A nanobody against a DUF6877 family protein

The target is a DUF6877 family protein from Companilactobacillus sp. 419-1.2, possibly a single domain of it. The site is a helical surface mixing hydrophobic, polar and charged side chains.

Target sequence: MDDYFKPDTKSLMKKNPIEIFQEIYLKLPYWVATDIDNRMQDWIRMGGRANDRYMWAQIDYSKASLEMGGRKGEL

Starting nanobody: QVQLVESGGGLVQAGDSLRVSCAGSGFTVGNALMGWFRQAPGKEREFVASIRKDGSIEYADSVRGRFTISRDNAESMMYLQMNSLKPEDTAVYYCAAGRVFAGAEVTESNFPYWGQGTQVTVSS

Modelled complex:
Amino acid sequence: MDDYFKPDTKSLMKKNPIEIFQEIYLKLPYWVATDIDNRMQDWIRMGGRANDRYMWAQIDYSKASLEMGGRKGEL
Amino acid sequence: QVQLVESGGGLVQAGDSLRVSCAGSGFTVGNALMGWFRQAPGKEREFVASIRKDGSIEYADSVRGRFTISRDNAESMMYLQMNSLKPEDTAVYYCAAGRVFAGAEVTESNFPYWGQGTQVTVSS
């Protein structure tokens, strides 16, 4: 599990949802961050993959939550 | 903005104790995976200790029983109490912050944010 989530695609591809979330997690409101973290963790525990559409949807949700909490696009 | 600042390093003698501190700002310390790493000259940076959001703690084997990690969420601080120091503990000590899935092993890649480091020197 640990090696699967390493950000080793950074040199060849865009960051995957886990790598993105790792960078924004601490900036989110506590309850939002916890909810999304749990959703992503549950998906992986059930055999989901880091680049699945469900994981990208959590990133969209995270970005929307940041925009609603303040000035758009500024983190 | 997420920032981490270490303090409390210094020169001590073998057998002494020293406490290094990490002040976190721009995030909720109690919501983060927090960790200590160290790097001696000419060596790779190595894991020392971590404390997860749920309070569970891990130590490198080389420091287990001598070092204690703790945090104070109200003051946004993390600490490393280092007892029975040895010359081999001489290094720059870094605090770091990130996240890890519950049950997954903590690795350096879990920490996108790092402090500048504080020097700890243990003379024999």
């Amino acid at each position: 599990m640990d090696d699967y989530f390493k950000p080793d695609t950074k040199s060849l591809m865009k960051k995957n949802p886990i790598e993105i979330f790792q960078e924004i997690y601490l900036k989110l409101p506590y309850w939002v961050a916890t909810d999304i973290d749990n959703r992503m963790q549950d998906w992986i525990r059930m055999g989901g993959r880091a680049n699945d559409r469900y994981m990208w949807a959590q990133i969209d949700y995270s970005k929307a939550s940041l925009e609603m909490g303040g000035r758009k696009g500024e983190l | 903005q997420v920032q981490l600042v270490e303090s409390g390093g210094g020169l001590v003698q073998a057998g002494d104790s020293l406490r290094v501190s990490c002040a976190g700002s721009g995030f909720t310390v109690g919501n983060a995976l927090m960790g200590w790493f160290r790097q001696a000259p000419g060596k790779e940076r190595e894991f020392v200790a971590s404390i997860r959001k749920d309070g569970s703690i891990e130590y490198a084997d080389s420091v287990r029983g001598r070092f204690t990690i703790s945090r104070d969420n109200a003051e946004s601080m993390m600490y490393l109490q280092m007892n029975s120091l040895k010359p081999e503990d001489t290094a720059v000590y870094y605090c770091a912050a990130g996240r890890v899935f519950a049950g997954a092993e903590v690795t350096e890649s879990n920490f996108p944010y790092w402090g500048q480091g504080t020097q700890v020197t243990v003379s024999s």

Every structure and outcome here is a computed prediction, with no affinity measurement behind it. Numbering runs sequentially along each chain, not by an antibody scheme. Each mutant is made from, and compared with, the baseline, meaning the best design so far. Substitutions are always in the binder.

1. Could p.Gly98Arg/p.Tyr113Lys weaken the interaction with the target? Result: Yes, it likely does. In the baseline's CDR3, Gly98 grazes target Tyr25 and Leu26, while Tyr113 rests on Leu26 and hydrogen-bonds to the Glu23 backbone. The mutant has no reliable pose. Crowding at 98 or losing the ring at 113 could be responsible.

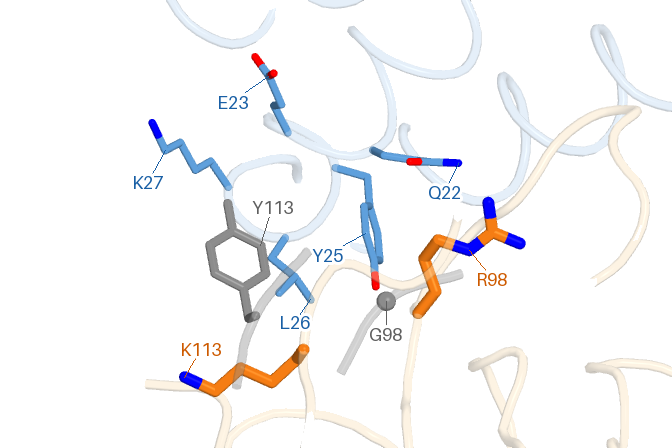
The p.Gly98Arg/p.Tyr113Lys substitutions near target Glu23, Tyr25 and Leu26, with old side chains gray, new ones orange and target residues blue. The close-ups each come from a single predicted structure, whose polar contacts are dashed; the description keeps to bonds found in a majority of the models.

2. We need a binder at least as good as the baseline. Does p.Asn31Ser/p.Asn110Arg clear that bar? Result: No, it is predicted to fall short. Asn31 in CDR1 hydrogen-bonds to target Tyr25 and lies against it and Tyr30; Asn110 in CDR3 only brushes Gln22. Serine may offer too little surface, or arginine too much bulk, but the mutant's placement is too uncertain to tell.

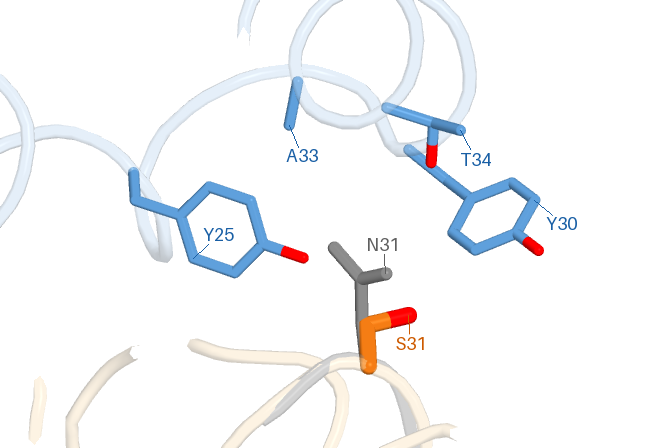
The p.Asn31Ser substitution, laid onto the baseline pose, near target Tyr25 and Tyr30.

3. How should p.Phe27Leu rank against the baseline? Result: Below it, in predicted binding. Phe27 in CDR1 leans on target Leu26. Leucine is also hydrophobic, yet no dependable complex emerges, suggesting that the ring's size or shape matters to the contact or the loop.

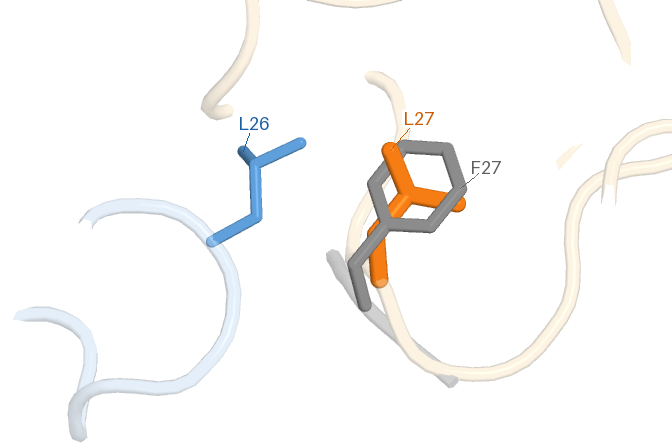
The p.Phe27Leu substitution, laid onto the baseline pose, beside target Leu26.

4. What is p.Lys53Arg/p.Phe101Tyr likely to do to binding? Result: Likely diminish it. Lys53 in CDR2 skims target Tyr25 and Thr34, while Phe101 in CDR3 sits against Ile18, Met40 and Gln41. A hydroxyl may suit that largely hydrophobic patch poorly, though the pose is unresolved and the arginine could contribute.

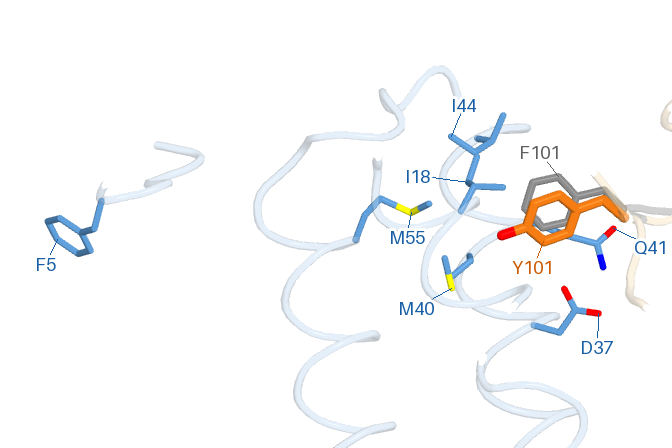
The p.Phe101Tyr substitution near target Ile18, Met40 and Gln41.

5. Could p.Phe101His weaken the interaction? Result: Yes, that is the prediction. Histidine puts a smaller, polar ring where phenylalanine meets target Ile18, Met40 and Gln41, and the binder has no convincing placement. This single substitution suggests that the patch prefers a nonpolar partner.

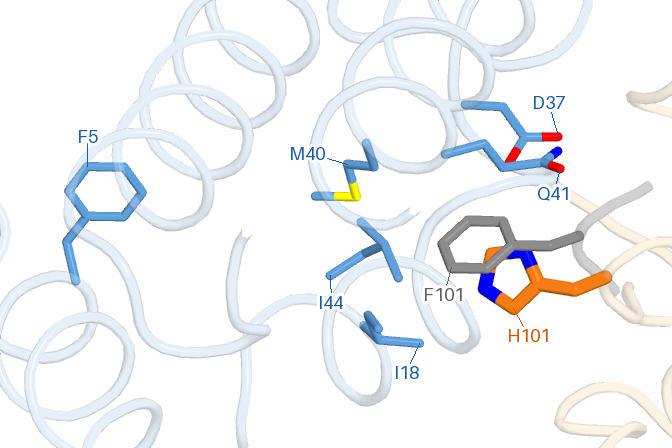
The p.Phe101His substitution near target Ile18, Met40 and Gln41.

6. Does p.Arg99Tyr at least match the baseline? Result: Yes, and it is predicted to surpass it by far. Arg99 in CDR3 lies along target Phe21, Gln22 and Tyr25, with a hydrogen bond to Gln22 and a salt bridge to Asp37. Tyrosine keeps the packing, extends it to Asp37 and hydrogen-bonds to that residue instead. Binder Asn110 now bonds to Gln22, and Ala102 trades its backbone hydrogen bond to Gln41 for packing. A rigid ring with a polar tip plausibly suits this aromatic surface while still satisfying the aspartate. This becomes the baseline.

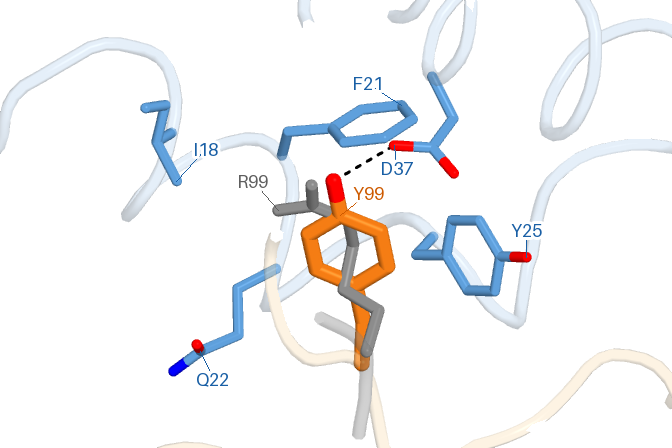
The p.Arg99Tyr substitution among target Phe21, Gln22, Tyr25 and Asp37.

7. Where should p.Tyr99Val/p.Phe101Leu rank? Result: Far below the baseline in predicted binding, with no trustworthy pose. Valine lacks Tyr99's reach and its hydroxyl for target Asp37. Leucine also shrinks the side chain covering Ile18, Met40, Gln41 and now Ile44, so this mutant alone cannot apportion the loss.

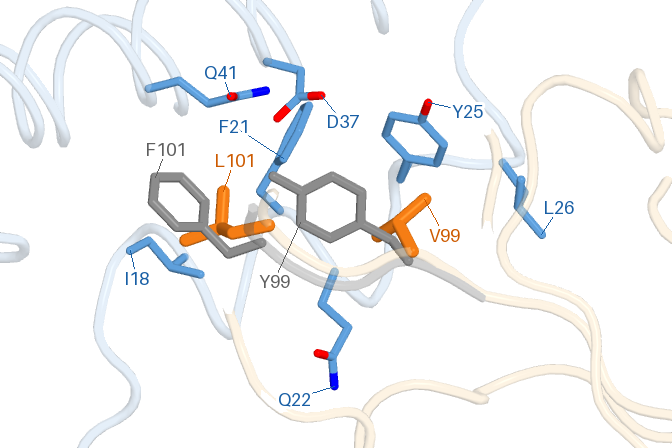
The p.Tyr99Val/p.Phe101Leu substitutions, laid onto the baseline pose, near target Ile18, Phe21, Tyr25 and Asp37.

8. What is p.Gly26Asp/p.Tyr99Asn likely to do to binding? Result: Likely diminish it greatly. Gly26 in CDR1 hardly meets target Leu26, and aspartate brings charge near that hydrophobic residue. Asparagine removes the ring lying against Phe21 and Tyr25. Either could matter, and the model settles on no clear arrangement.

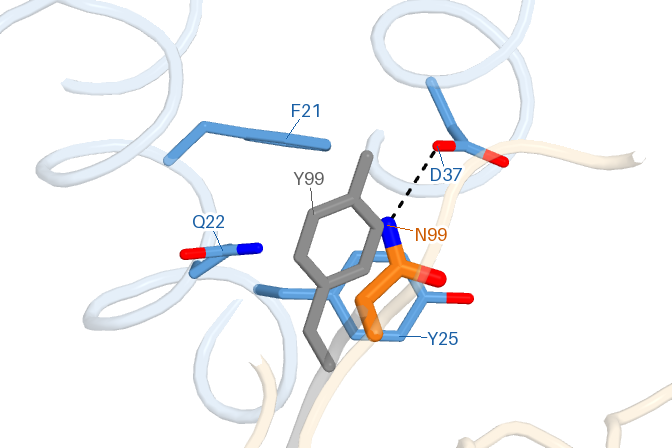
The p.Tyr99Asn substitution near target Phe21, Gln22, Tyr25 and Asp37.

9. Could p.Phe101Leu/p.Tyr113His weaken the interaction? Result: Unlikely; it should strengthen it. Leu101 keeps target Met40, Gln41 and Ile44 but loses Ile18. His113 stays on Leu26 but gives up the tyrosine's contact with Lys27. These contacts do not explain the gain, and neither substitution can be credited alone. Leucine's acceptability here does suggest that valine was the main trouble in mutant 7. Both substitutions enter the baseline.

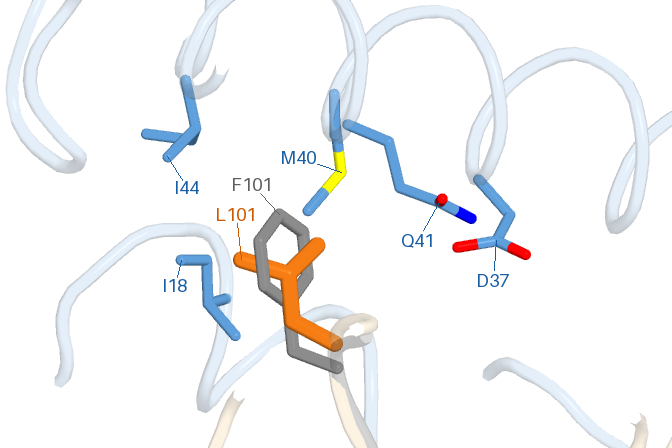
The p.Phe101Leu substitution near target Ile18, Met40, Gln41 and Ile44.

10. Does p.Gly98Lys hold its own against the baseline? Result: No, it is predicted to fall far short. Glycine only grazes target Tyr25 and Leu26, yet lysine leaves the pose undetermined. There may be little room for a side chain, or the loop may need glycine's backbone freedom.

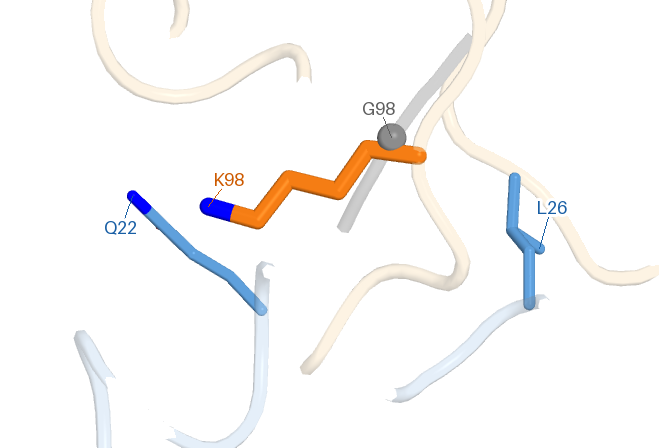
The p.Gly98Lys substitution, laid onto the baseline pose, near target Gln22 and Leu26.

11. How should p.Thr28Arg/p.Gly98Pro be ranked? Result: Far below the baseline, by prediction. Arginine replaces a compact CDR1 threonine resting on target Tyr30, and proline constrains the backbone at 98. No credible pose remains. This fits a need for glycine, although the arginine's share is unknown.

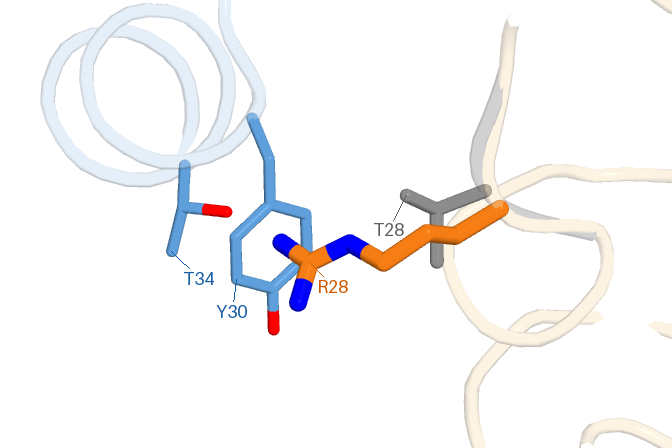
The p.Thr28Arg substitution, laid onto the baseline pose, near target Tyr30 and Thr34.

12. What should p.Leu101Glu do to binding? Result: Likely reduce it sharply. Leucine nestles against target Met40, Gln41 and Ile44; with glutamate, the binder cannot be placed reliably. Burying a negative charge on this patch, close to Asp37, is probably costly.

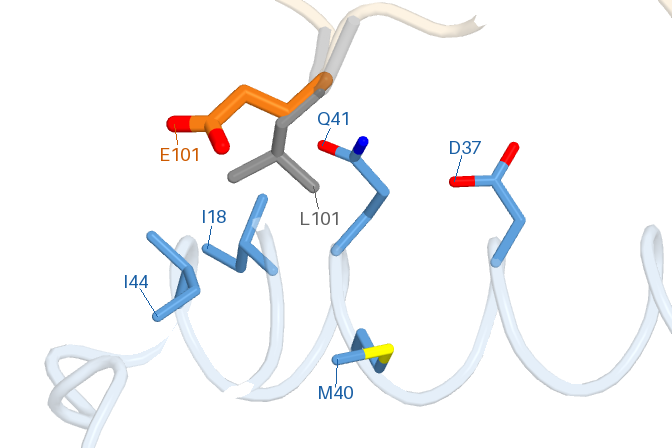
The p.Leu101Glu substitution near target Asp37, Met40, Gln41 and Ile44.

13. Could p.Tyr99Asn/p.Leu101Trp weaken the interaction? Result: Yes, likely by a lot. Asn99 still hydrogen-bonds to target Asp37 but packs only against Tyr25. Trp101 keeps leucine's partners, reaches Ile18 and also bonds to Asp37. Binder Lys53 gains a hydrogen bond to Tyr25 as Asn31 loses one, while Thr28 leaves Tyr30 and Ala102 leaves Gln41. Bonding to Asp37 seems insufficient without tyrosine's packing, though tryptophan's bulk may also hurt.

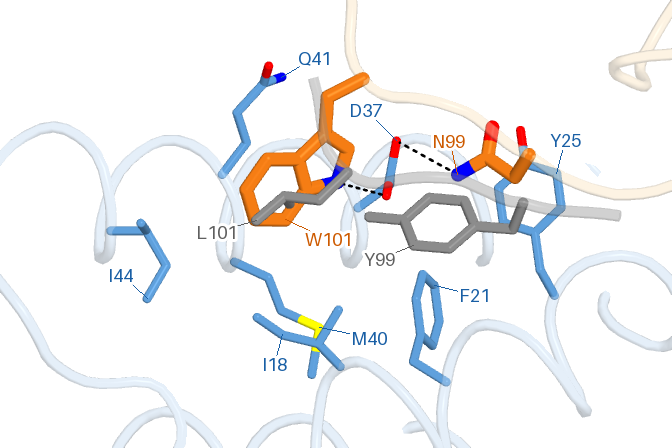
The p.Tyr99Asn/p.Leu101Trp substitutions near target Ile18, Phe21, Tyr25, Asp37 and Met40.

14. Is p.Gly98Asn/p.Tyr99Trp at least as good as the baseline? Result: No, it is predicted to be far worse. The binder adopts a different pose, in which Asn98 makes no lasting target contact. Trp99 hydrogen-bonds to Asp37 and Gln22, but leaves Phe21 and Tyr25 for Ile18, Gln41 and Ile44. Either the larger ring or the loss of glycine may displace the loop.

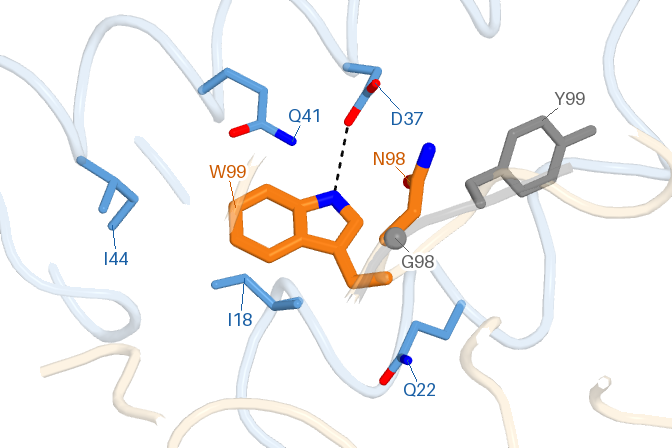
The p.Gly98Asn/p.Tyr99Trp substitutions, with the old binder laid onto the new pose, near target Ile18, Gln22, Asp37 and Gln41.

15. Where does p.Lys53Gly belong in the ranking? Result: Far below the baseline in expected binding. Lys53, marginal in the starting design, forms a salt bridge with target Asp37 in this baseline. Glycine removes that charge and may loosen CDR2, plausibly explaining why no firm pose is found.

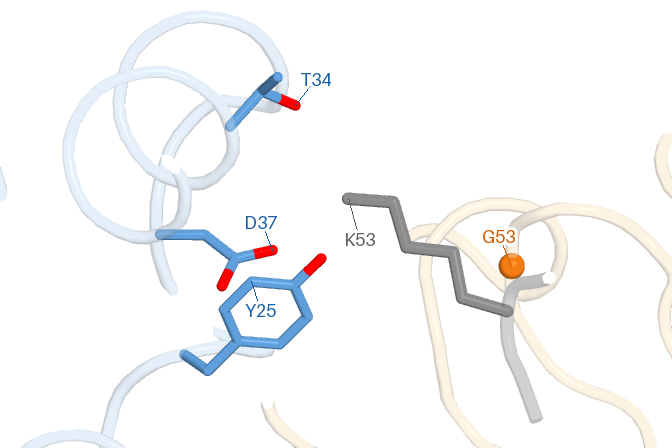
The p.Lys53Gly substitution near target Tyr25, Thr34 and Asp37.

16. What is p.Asn31Leu/p.Ala104Phe likely to do to binding? Result: Likely enhance it. Leu31 loses asparagine's side-chain hydrogen bond to target Tyr25, but keeps the backbone one and the contact with Tyr30. In CDR3, where Ala104 has no consistent partner, phenylalanine reaches Ile44. Binder Leu101 picks up Ile18, while Thr28 leaves Tyr30. Wider hydrophobic coverage may explain the gain, though neither substitution is tested alone. Both are kept.

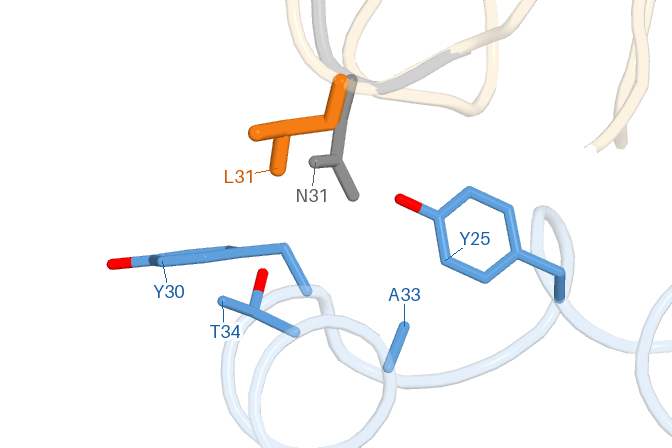
The p.Asn31Leu substitution near target Tyr25 and Tyr30.

Mutant 16 is the best overall. It carries p.Asn31Leu/p.Arg99Tyr/p.Phe101Leu/p.Ala104Phe/p.Tyr113His and is predicted to bind far better than the start, through a confidently modelled interface.

Final nanobody: QVQLVESGGGLVQAGDSLRVSCAGSGFTVGLALMGWFRQAPGKEREFVASIRKDGSIEYADSVRGRFTISRDNAESMMYLQMNSLKPEDTAVYYCAAGYVLAGFEVTESNFPHWGQGTQVTVSS

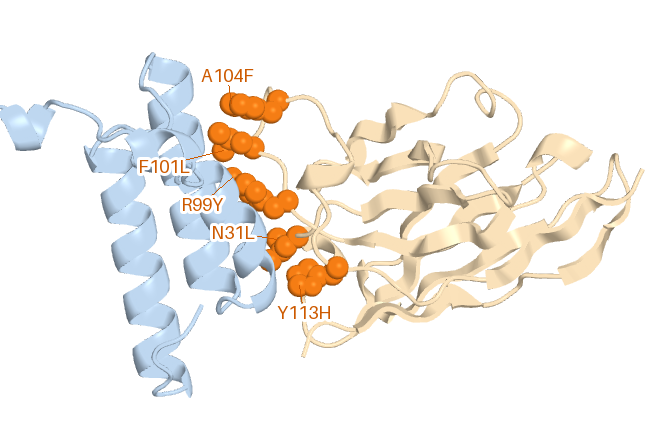
The whole final complex, with the target pale blue, the binder pale orange and side chains differing from the start as orange spheres.

So what does this target want? The predictions favor tyrosine at binder position 99, lying against target Phe21, Gln22 and Tyr25 and hydrogen-bonding to Asp37, with Lys53 supplying that aspartate's counter-charge. They favor a nonpolar residue at 101 against Ile18, Met40, Gln41 and Ile44; the best design uses leucine, with Phe104 also on Ile44. Target Leu26 is covered by binder Val2, Phe27, Ala32 and His113, while Leu31 meets Tyr30 and bonds to Tyr25 through its backbone.

The predictions disfavor polar or charged residues at 101, leucine at 27, and stripping the side chain from 53. Every mutant that replaces Gly98 or Tyr99 also fares worse, although most carry another substitution too.